The target is a DUF971 domain-containing protein from Ignavibacteriota, possibly just one domain of it. The binding site lies mainly on its beta strands and extends onto neighbouring loops and helices.

Target sequence: MNISPVKINIKDSRYLCINWDDGSESMLQLANLRKSCPCASCVAEKLNKPATYIPLLASAQLTIKDIKMVGNYAIQLVWQDEHDTGIYTFDKLKEGEY

Starting antibody Fv: VH: QVQLQQSDAELVKPGASVKISCKASGYTLKSYILHWAKQKPEQGLEWIGYIFLYDGYTKYNEKFKGKATLTADKSSSTAYMQLNSLTSEDSAVYFCKRSYRQHWGQGTTLTVSS VL: DIQMTQSPASLSVSVGETVTITCRASENINKYLAWYQQKQGKSPQLLVYAASKLADGVPSRFSGSGSGTQYSLKINSLQSEDFGSYYCQHSYDFRFTFGGGTRLEIK

Structure prediction before any mutation:
């Protein structure tokens, strides 16, 4: 599937909103995107926690500083706390898999 | 394939309230938003608002604030629209619509008759 | 809010003719515009998105064009199944604005 975003914006400091080039729309909670960051260190950290762990995330960890395109298939989210290692694929963003 | 199934047609008296449902078969989506639209007989479409089923976040067309209330039951993947203080002007077909793959519900006909 | 003015309101034409339906926005909408077809008693169906891209399964006799505030849907060599209503739609911040519609009737 070869889709790309035509517009990405932050709504109410809570949501990543994407308009896709096929006319689809996605709305994703920033908290879920941060908790489900797919980078190796975040995945490893999540595996080292008990299943009952509930993360308490600071405002800077939930605030987007920048959004960068990665090739033609993904975006990189740069958070206000400088975390920037997560690469979020268009297919998974569109399907809501984060 | 995801389908949107709306509740059956309603015949109601002026001043009453009605609750129209829209069930998305298949799953609960973390990116799932659902729009509602109104179409009076032989007229065009009006956007009412949307709901993010995952957490219940809503936005309304200002024209419909106070008239329409959008809610959701995430566990059953069902969105609801309640219409209050019904008048003949509320007689219309109401559609739910999901932007993903441009899916529309079949429509729910509301007739407000004294 | 952005206003969408669609014209004509109705059109009576014969099979085989070419028709053009227009939609004018009150401000620049940057090609964020879709066209829908609606048969009587049915839900709307997407024809065109992003002003000019055909939705899957839509015949090539349909085409969309435009930029800025002026947009058009063109139907070449009209077929009997093309009669019905047509709507333009703009989306901004997930808010929809529909044009008033065009009823396309057989002559």
């Amino acid at each position: 599937m070869n889709i790309s975003p035509v517009k990405i914006n932050i709504k109410d400091s809570r949501y990543l909103c994407i308009n896709w080039d096929d006319g689809s729309e996605s709305m994703l909670q920033l908290a879920n995107l941060r908790k489900s960051c797919p980078c190796a260190s975040c995945v490893a950290e999540k595996l080292n926690k008990p299943a009952t762990y509930i993360p308490l995330l600071a405002s800077a960890q939930l605030t987007i500083k920048d959004i960068k395109m990665v090739g033609n298939y993904a975006i990189q989210l740069v958070w206000q706390d400088e975390h920037d290692t997560g690469i979020y694929t268009f297919d998974k963003l569109k399907e809501g898999e984060y | 394939q995801v389908q949107l199934q709306q509740s059956d047609a309603e015949l109601v008296k002026p001043g009453a309230s009605v609750k129209i449902s829209c069930k998305a078969s298949g799953y609960t989506l973390k990116s799932y938003i659902l729009h509602w639209a109104k179409q009076k007989p032989e007229q065009g479409l009006e956007w009412i608002g949307y709901i993010f089923l995952y957490d219940g976040y809503t936005k309304y067309n200002e024209k419909f604030k106070g008239k329409a209330t959008l809610t959701a039951d995430k566990s059953s993947s069902t969105a609801y629209m309640q219409l209050n203080s019904l008048t003949s002007e509320d007689s219309a077909v109401y559609f739910c619509k999901r932007s993903y793959r441009q899916h529309w519900g079949q429509g729910t006909t509301l007739t407000v008759s004294s | 809010d952005i206003q969408m003015t669609q014209s004509p309101a109705s059109l009576s034409v014969s099979v085989g003719e070419t028709v053009t339906i227009t939609c004018r926005a009150s401000e620049n909408i940057n090609k964020y515009l879709a066209w829908y077809q609606q048969k009587q008693g049915k839900s709307p169906q997407l024809l065109v998105y992003a002003a000019s891209k055909l939705a899957d399964g839509v015949p090539s006799r349909f085409s969309g064009s435009g930029s800025g505030t002026q947009y058009s849907l063109k139907i070449n060599s009209l077929q009997s199944e093309d009669f019905g209503s047509y709507y333009c739609q703009h989306s901004y911040d997930f808010r929809f604005t529909f044009g008033g519609g065009t009823r396309l009737e057989i002559k």

All structures and binding effects here are computed predictions, not measurements. Antibody residues carry H: or L: for the heavy or light chain and are numbered sequentially along each; target residues have no prefix.

At the start, heavy-chain hydrophobic and aromatic residues gather around Tyr15 and Met27, while polar ones hydrogen-bond to Glu25. The light chain reaches Val6, Lys11 and Asp22, and lays L:Phe94 across the strands. Each mutant is made from, and compared with, the best design so far.

Q: Which direction does predicted binding move with H:S99I and H:Y100Q?

A: Sharply downward. H:Ser99 hydrogen-bonds to Glu25, while H:Tyr100 rests against Lys94 and bonds to Glu95. The mutant cannot be placed reliably on the target. Isoleucine may be a poor neighbour for the Glu25 carboxylate, but the swaps are not tested separately.

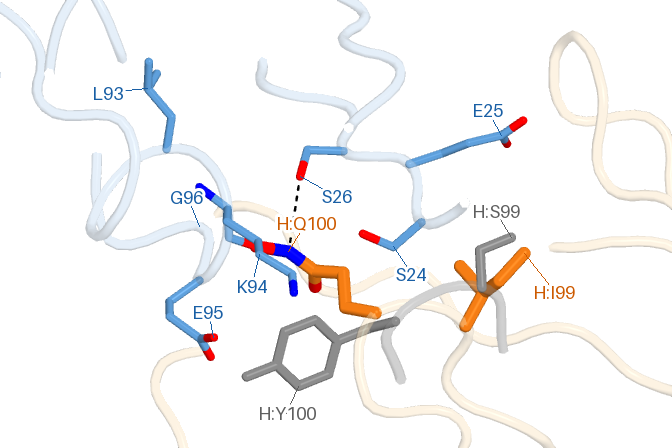
H:Y100Q and H:S99I near Glu25, Lys94 and Glu95, with old side chains gray, new ones orange and target residues blue. Dashes in these pictures mark polar contacts in a single prediction; some don't hold up in repeat predictions, and the text doesn't count them.

Q: Do H:H35K, H:Y50Q and L:Y49N improve complementarity with the target?

A: No, predicted binding worsens greatly. Beforehand, H:His35 hydrogen-bonds to Glu25, H:Tyr50 covers Met27 and L:Tyr49 meets Asp22. The new contacts are too uncertain to read. Lysine may miss histidine's bonding geometry, and glutamine offers Met27 less hydrophobic surface.

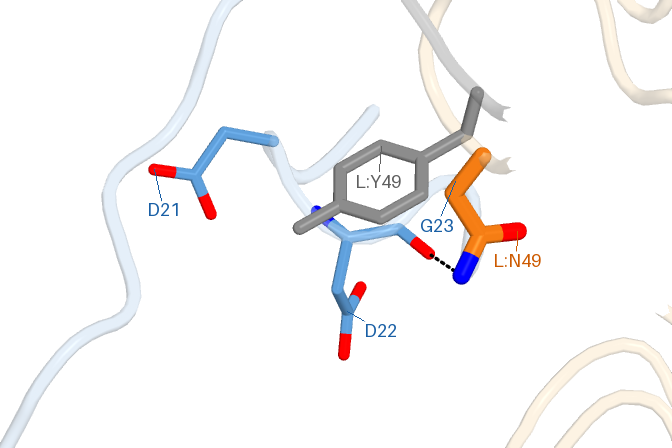
L:Y49N beside Asp21, Asp22 and Gly23.

Q: Is the mutant with H:K30T and H:F52G a stronger binder?

A: No, it is predicted to be much weaker. H:Lys30 contacts Gly96 and the Tyr98 backbone, and H:Phe52 lies against Tyr15 and Met27. No dependable binding arrangement emerges, perhaps because glycine leaves a hole in that hydrophobic cluster.

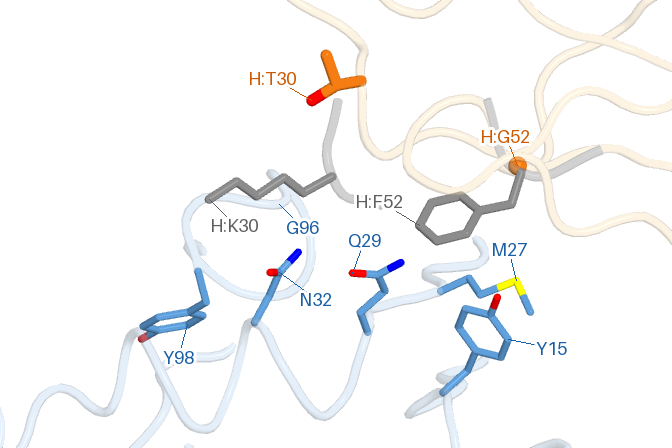
H:K30T and H:F52G, overlaid on the earlier pose, near Tyr15, Met27, Gly96 and Tyr98.

Q: Are H:Y54L, L:Y49N and L:F96Y favourable or unfavourable for binding?

A: Unfavourable, as modelled. H:Leu54 still touches Gln29 but loses tyrosine's hydrogen bond to Asn32. L:Asn49 replaces packing against Asp22 with a bond to its backbone, and L:Tyr96 bonds to Glu25, which phenylalanine only grazes. However, H:His35 loses Glu25, and H:Ser31 loses Leu28 and Lys94, so the new bonds apparently fail to repay the losses.

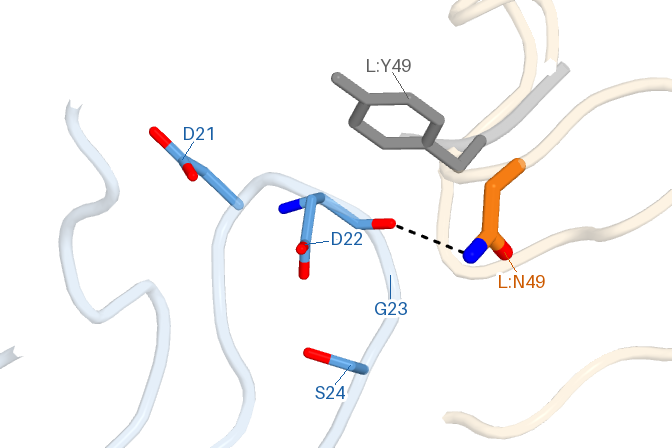
L:Y49N beside Asp21, Asp22, Gly23 and Ser24.

Q: How does the mutant with H:I33E, H:D55S and H:S99I compare with the best design so far?

A: It is expected to underperform badly. H:Ile33 normally touches Met27, H:Ser99 bonds to Glu25, and H:Asp55 forms a salt bridge with Arg14 plus hydrogen bonds to Tyr15 and Gln29. The mutant's placement is unresolved. Losing that bridge and putting an acid near Glu25 could both hurt.

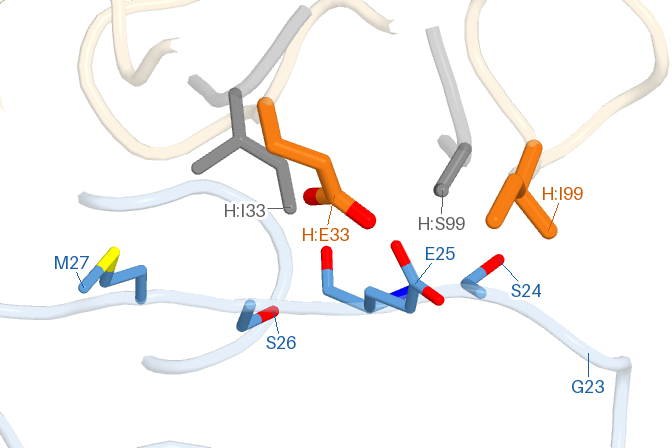
H:S99I and H:I33E, overlaid on the earlier pose, near Glu25 and Met27.

Q: Is the mutant with H:D55Y, H:Y57F and L:F96S expected to keep, gain or lose binding?

A: It is predicted to lose a great deal. The swaps remove the charge facing Arg14, the hydroxyl of H:Tyr57, which hydrogen-bonds to Asp12, and a ring skimming Glu25. The polar losses are plausible causes, though there is no trustworthy structure to check.

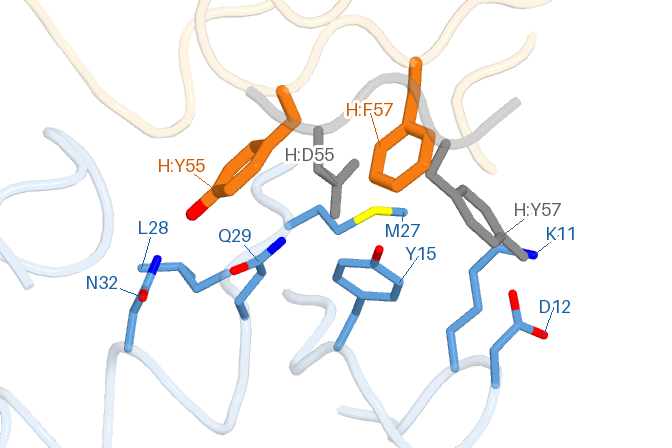
H:Y57F and H:D55Y near Lys11, Asp12, Tyr15 and Gln29.

Q: Which direction does predicted binding move with H:D55Y and L:Y92E?

A: Steeply downward. H:Asp55 again gives up the charge that pairs with Arg14, whereas L:Tyr92 has only a faint contact with Lys7 to lose. The new arrangement is uncertain, but the recurring pattern suggests that Arg14 needs its acidic partner.

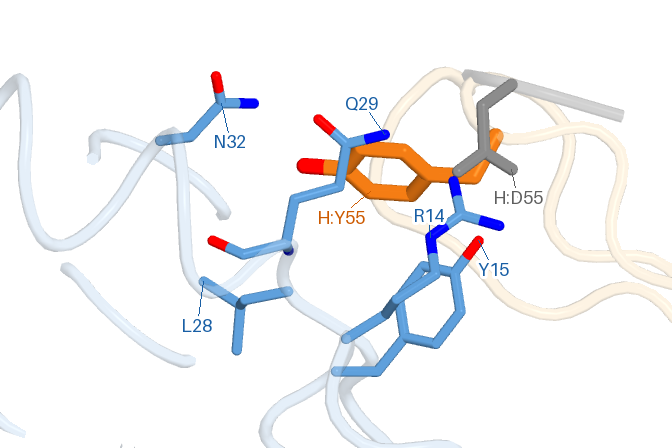
H:D55Y, overlaid on the earlier pose, near Arg14, Tyr15 and Gln29.

Q: Do H:I33N, H:K59E and H:S99N improve complementarity with the target?

A: No, predicted binding is about unchanged, and the swaps are not kept. H:Asn33 retains Met27 and adds a hydrogen bond to Glu25, while H:Asn99 preserves serine's Glu25 contacts and adds a backbone bond. H:Glu59 exchanges a marginal Asp12 contact for a salt bridge with Lys11. These gains may be offset by H:Tyr57 losing its Asp12 bond and L:Phe94 losing Ile18 and Ser26.

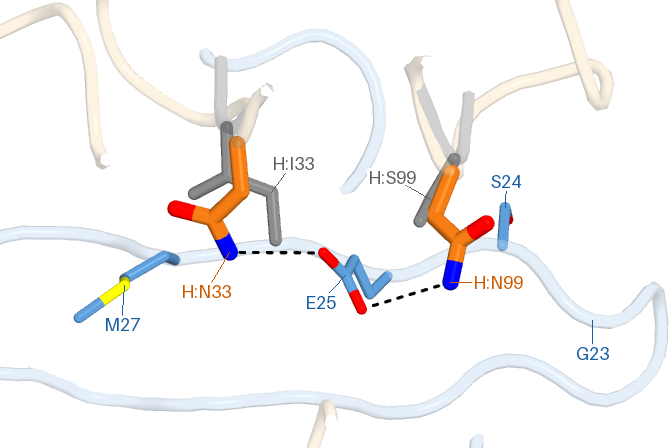
H:S99N and H:I33N near Glu25 and Met27.

Q: Is the mutant with L:K53F and L:D93N a stronger binder?

A: No, it is computed to be far weaker. L:Lys53 brushes Asp21, and phenylalanine there finds no lasting partner. L:Asn93 hydrogen-bonds to Lys7 in place of aspartate's salt bridge with Lys11. Lost charge pairing probably matters, and new contacts between H:Tyr32 and Lys94 do not make up the difference.

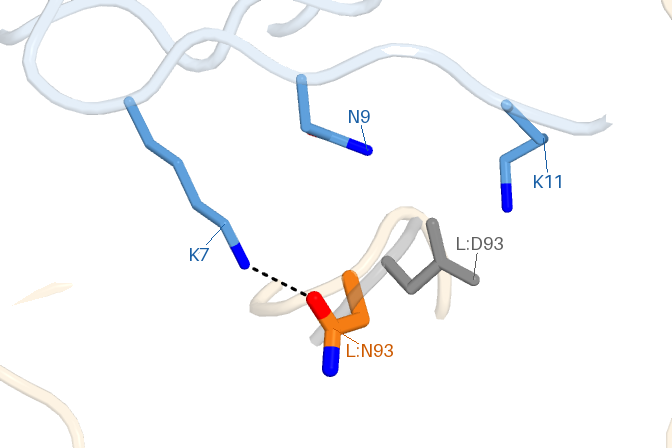
L:D93N near Lys7, Asn9 and Lys11.

Q: Are H:S31D and L:A50N favourable or unfavourable for binding?

A: Strongly unfavourable, by prediction. H:Ser31 fits against Leu28 and bonds to the Lys94 backbone, while L:Ala50 hardly reaches Asp21. The mutant has no reliable bound structure. Aspartate may be too large for the serine's place, and its charged side chain cannot donate a hydrogen bond.

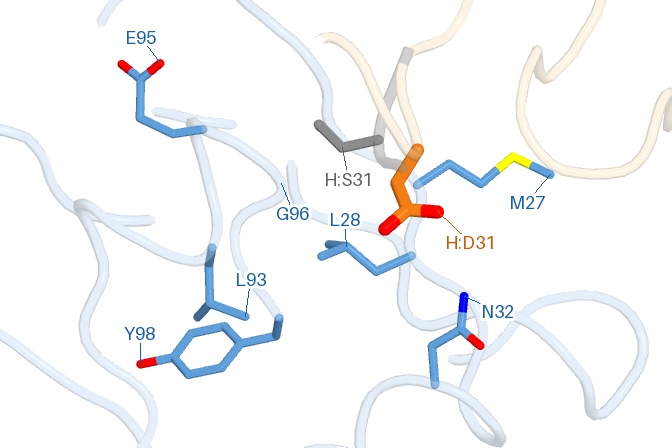
H:S31D near Met27, Leu28, Leu93 and Glu95.

Q: How does the mutant with H:F52S, H:K59H and H:Q102H compare with the best design so far?

A: It is expected to underperform. H:Ser52 loses Tyr15 and scarcely reaches Met27, and H:His59 drops a faint Asp12 contact. H:His102 settles closer to Gly23 and bonds to the Asp22 backbone. Meanwhile H:Ile33 loses Met27, and the bonds from H:His35 to Glu25 and H:Asp55 to Tyr15 disappear. A looser centre seems to outweigh a better edge.

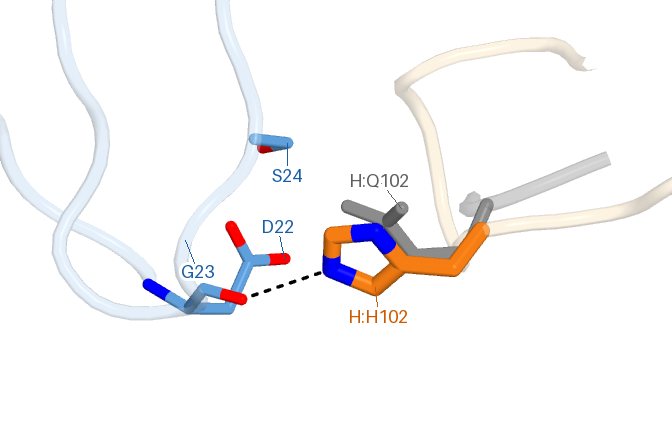
H:Q102H beside Asp22, Gly23 and Ser24.

Q: Is the mutant with L:Y32L and L:R95T expected to keep, gain or lose binding?

A: It is predicted to gain, and becomes the best design so far. L:Leu32 keeps tyrosine's Val6 contact and adds Asn19. L:Thr95 just reaches Glu25, where arginine has no regular partner. New backbone hydrogen bonds join H:Ser99 to Glu25 and L:Ser91 to Asn19, suggesting that the smaller side chains let the loops sit closer to the strands.

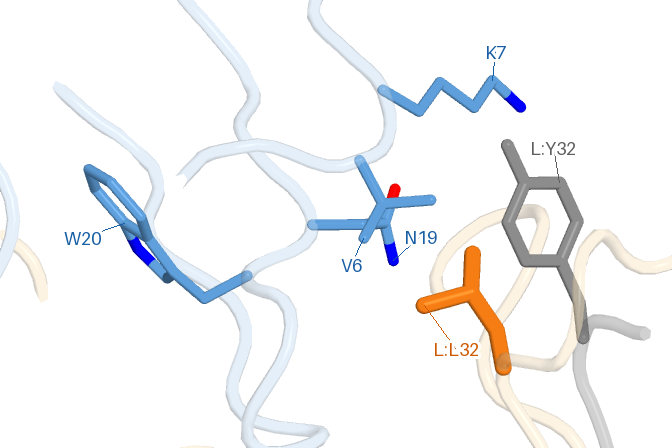
L:Y32L near Val6, Lys7, Asn19 and Trp20.

Q: Which direction does predicted binding move with H:Y32E and L:S91N?

A: Upward, and both swaps are carried forward. L:Asn91 keeps serine's contacts with Asn19 and Glu25 and adds hydrogen bonds to Glu25 and the Gly23 backbone, plausibly through its longer reach. Neither H:Tyr32 nor H:Glu32 steadily touches the target. Nearby, however, H:Leu29 and H:Lys30 gain Glu95 and H:Ser31 bonds to Ser26, so the heavy-chain swap may help indirectly.

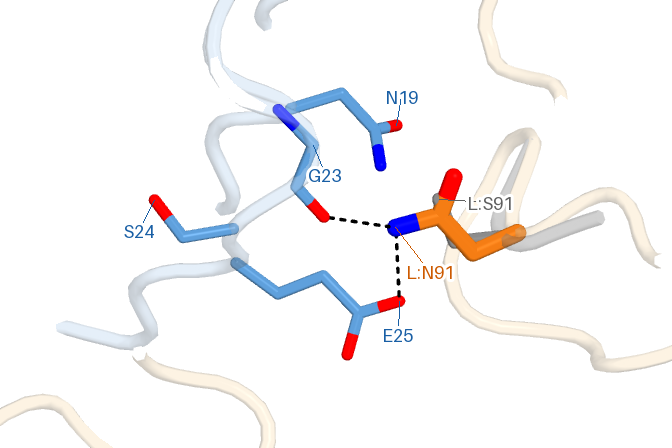
L:S91N near Asn19, Gly23 and Glu25.

Q: Do H:F52G and L:A50Y improve complementarity with the target?

A: No, modelled binding worsens severely. H:Gly52 gives up the ring's contacts with Tyr15 and Met27, while H:Lys30 loses Glu95 and Gly96. L:Tyr50 lies against Val6 and Asp21, where alanine only skims Asp21. That added surface apparently cannot compensate for a gap in the hydrophobic cluster.

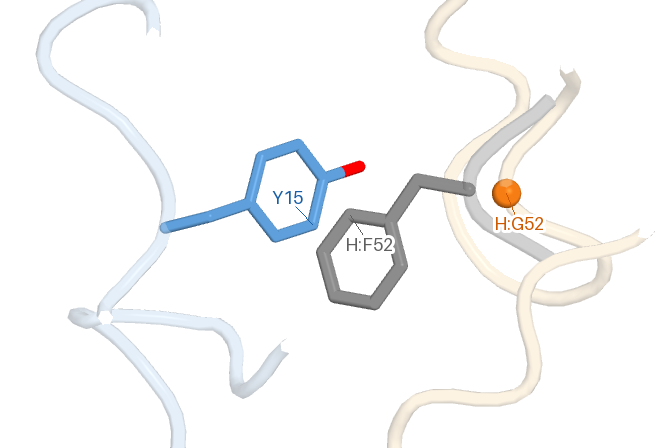
H:F52G beside Tyr15, with the old binder overlaid on the new pose.

Q: Is the mutant with H:S31G and L:D93E a stronger binder?

A: No, it is predicted to be weaker. H:Gly31 keeps the backbone bond to Met27 but loses serine's bonds to Ser26 and Lys94. L:Glu93 forms a salt bridge with Lys7 instead of Lys11 and drops the bond to Asn9. Since the charge is unchanged, the acid's extra length, the missing hydroxyl or both may be responsible.

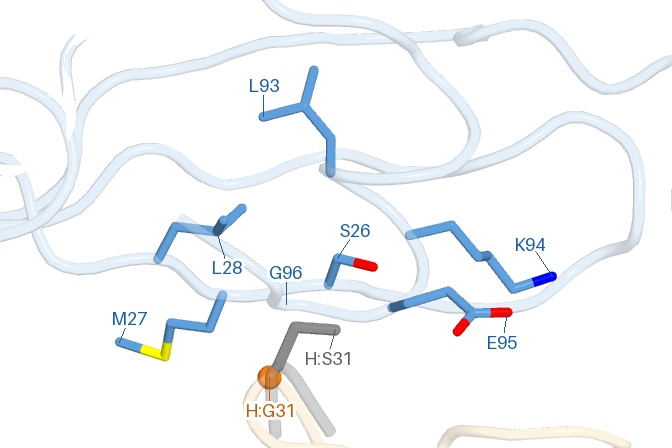
H:S31G near Ser26, Met27 and Lys94.

Q: Are H:K30G, H:F52W and H:S99V favourable or unfavourable for binding?

A: Very unfavourable, as computed. H:Trp52 retains Tyr15 and Met27 and extends to Leu28 and Gln29. But H:Gly30 loses Glu95 and Gly96, and H:Val99 touches Ser24 and Glu25 without serine's hydrogen bond. H:Leu29 and H:Ser31 also lose contacts. The larger ring may displace its neighbours, or the other swaps may account for the drop.

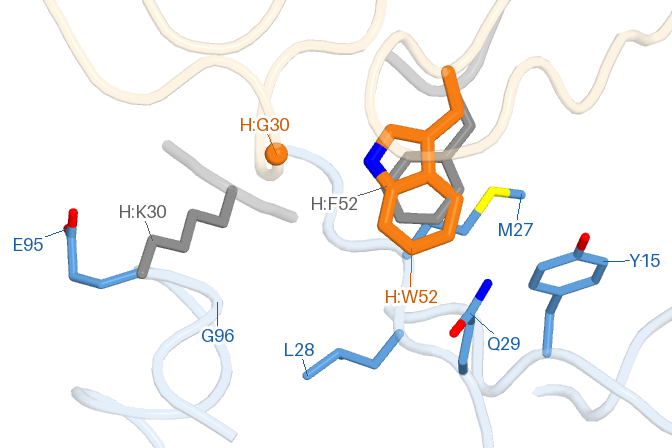
H:F52W and H:K30G near Tyr15, Met27, Glu95 and Gly96.

Q: How does the mutant with H:S99G and L:L32Y compare with the best design so far?

A: It is predicted to fall short. H:Gly99 loses serine's bond to the Glu25 backbone and only grazes that stretch. The restored L:Tyr32 contacts Val6 and Lys7 and bonds to the Val6 backbone, but lacks leucine's Asn19 contact. H:Leu29 and H:Lys30 also lose Glu95. Either swap could loosen the fit against the strands.

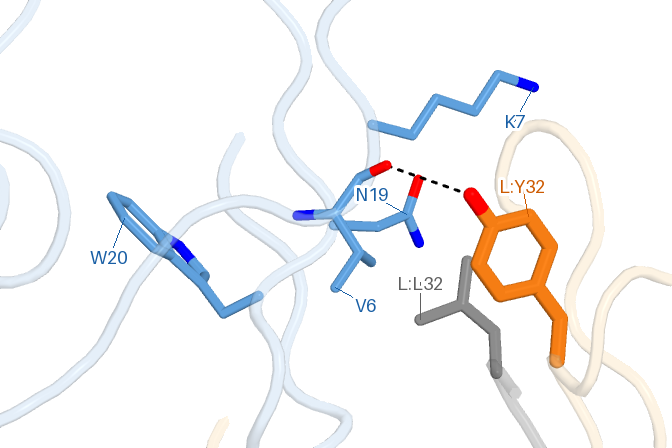
L:L32Y near Val6, Lys7, Asn19 and Trp20.

Q: Is the mutant with H:L29S, H:Y100Q and H:R101L expected to keep, gain or lose binding?

A: It is predicted to gain, and all three swaps are kept. H:Ser29 retains Glu95 and trades packing against Lys94 for a bond to its backbone. H:Gln100 keeps tyrosine's Lys94 contact and adds bonds to Ser26 and the Glu25 backbone. H:Leu101, like the arginine, has no stable contact, and L:Asp93 loses Lys7 and Asn9. The added bonds may explain the gain. H:Y100Q also appears in the first mutant, which points to H:S99I as the problem there, although the backgrounds differ.

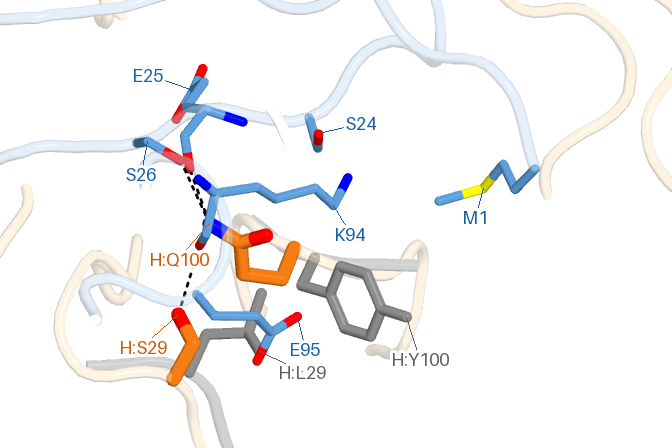
H:Y100Q and H:L29S near Glu25, Ser26, Lys94 and Glu95.

This mutant is the best design overall, with a confidently modelled interface and far better predicted binding than the start. It carries H:L29S, H:Y32E, H:Y100Q, H:R101L, L:Y32L, L:S91N and L:R95T.

Final sequence: VH: QVQLQQSDAELVKPGASVKISCKASGYTSKSEILHWAKQKPEQGLEWIGYIFLYDGYTKYNEKFKGKATLTADKSSSTAYMQLNSLTSEDSAVYFCKRSQLQHWGQGTTLTVSS VL: DIQMTQSPASLSVSVGETVTITCRASENINKLLAWYQQKQGKSPQLLVYAASKLADGVPSRFSGSGSGTQYSLKINSLQSEDFGSYYCQHNYDFTFTFGGGTRLEIK

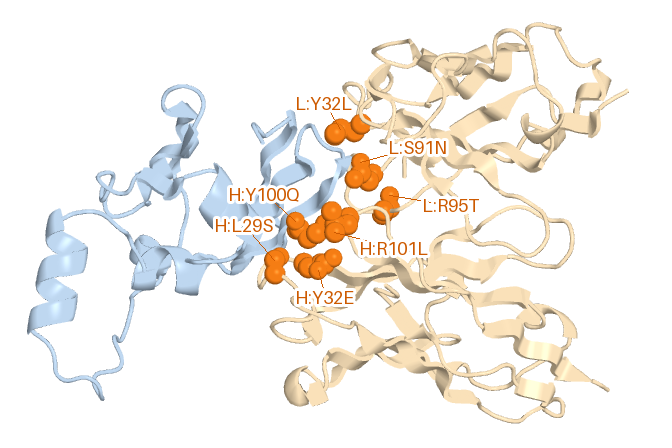
The whole final complex, with the target pale blue, the binder pale orange and side chains that differ from the start as orange spheres.

Because swaps always come in groups, the preferences at single positions are inferences. The predictions favour aromatic cover for Tyr15 and Met27, supplied by H:Phe52 and H:Tyr57 with H:Tyr50 alongside, and L:Phe94 across the strands. At the edge, they favour H:Asp55 facing Arg14 and H:Tyr54 bonding to Asn32.

Around Glu25 and Ser26, they favour hydrogen-bonding side chains: H:Ser31, H:His35, H:Gln100, L:Asn91 and H:Ser99, where asparagine also seems tolerated. Small, polar H:Ser29 appears to suit the Lys94 backbone, and aliphatic L:Leu32 suits Val6 and Asn19. L:Asp93 seems worth keeping, although it is not among the final design's main contacts.

The predictions disfavour shrinking or enlarging H:Phe52, removing the charge of H:Asp55, replacing H:Ser31 with aspartate or glycine, and replacing H:Ser99 with glycine or a branched hydrophobic residue. They favour new contacts at the rim only when the hydrophobic cluster and the bonds around Glu25 stay intact.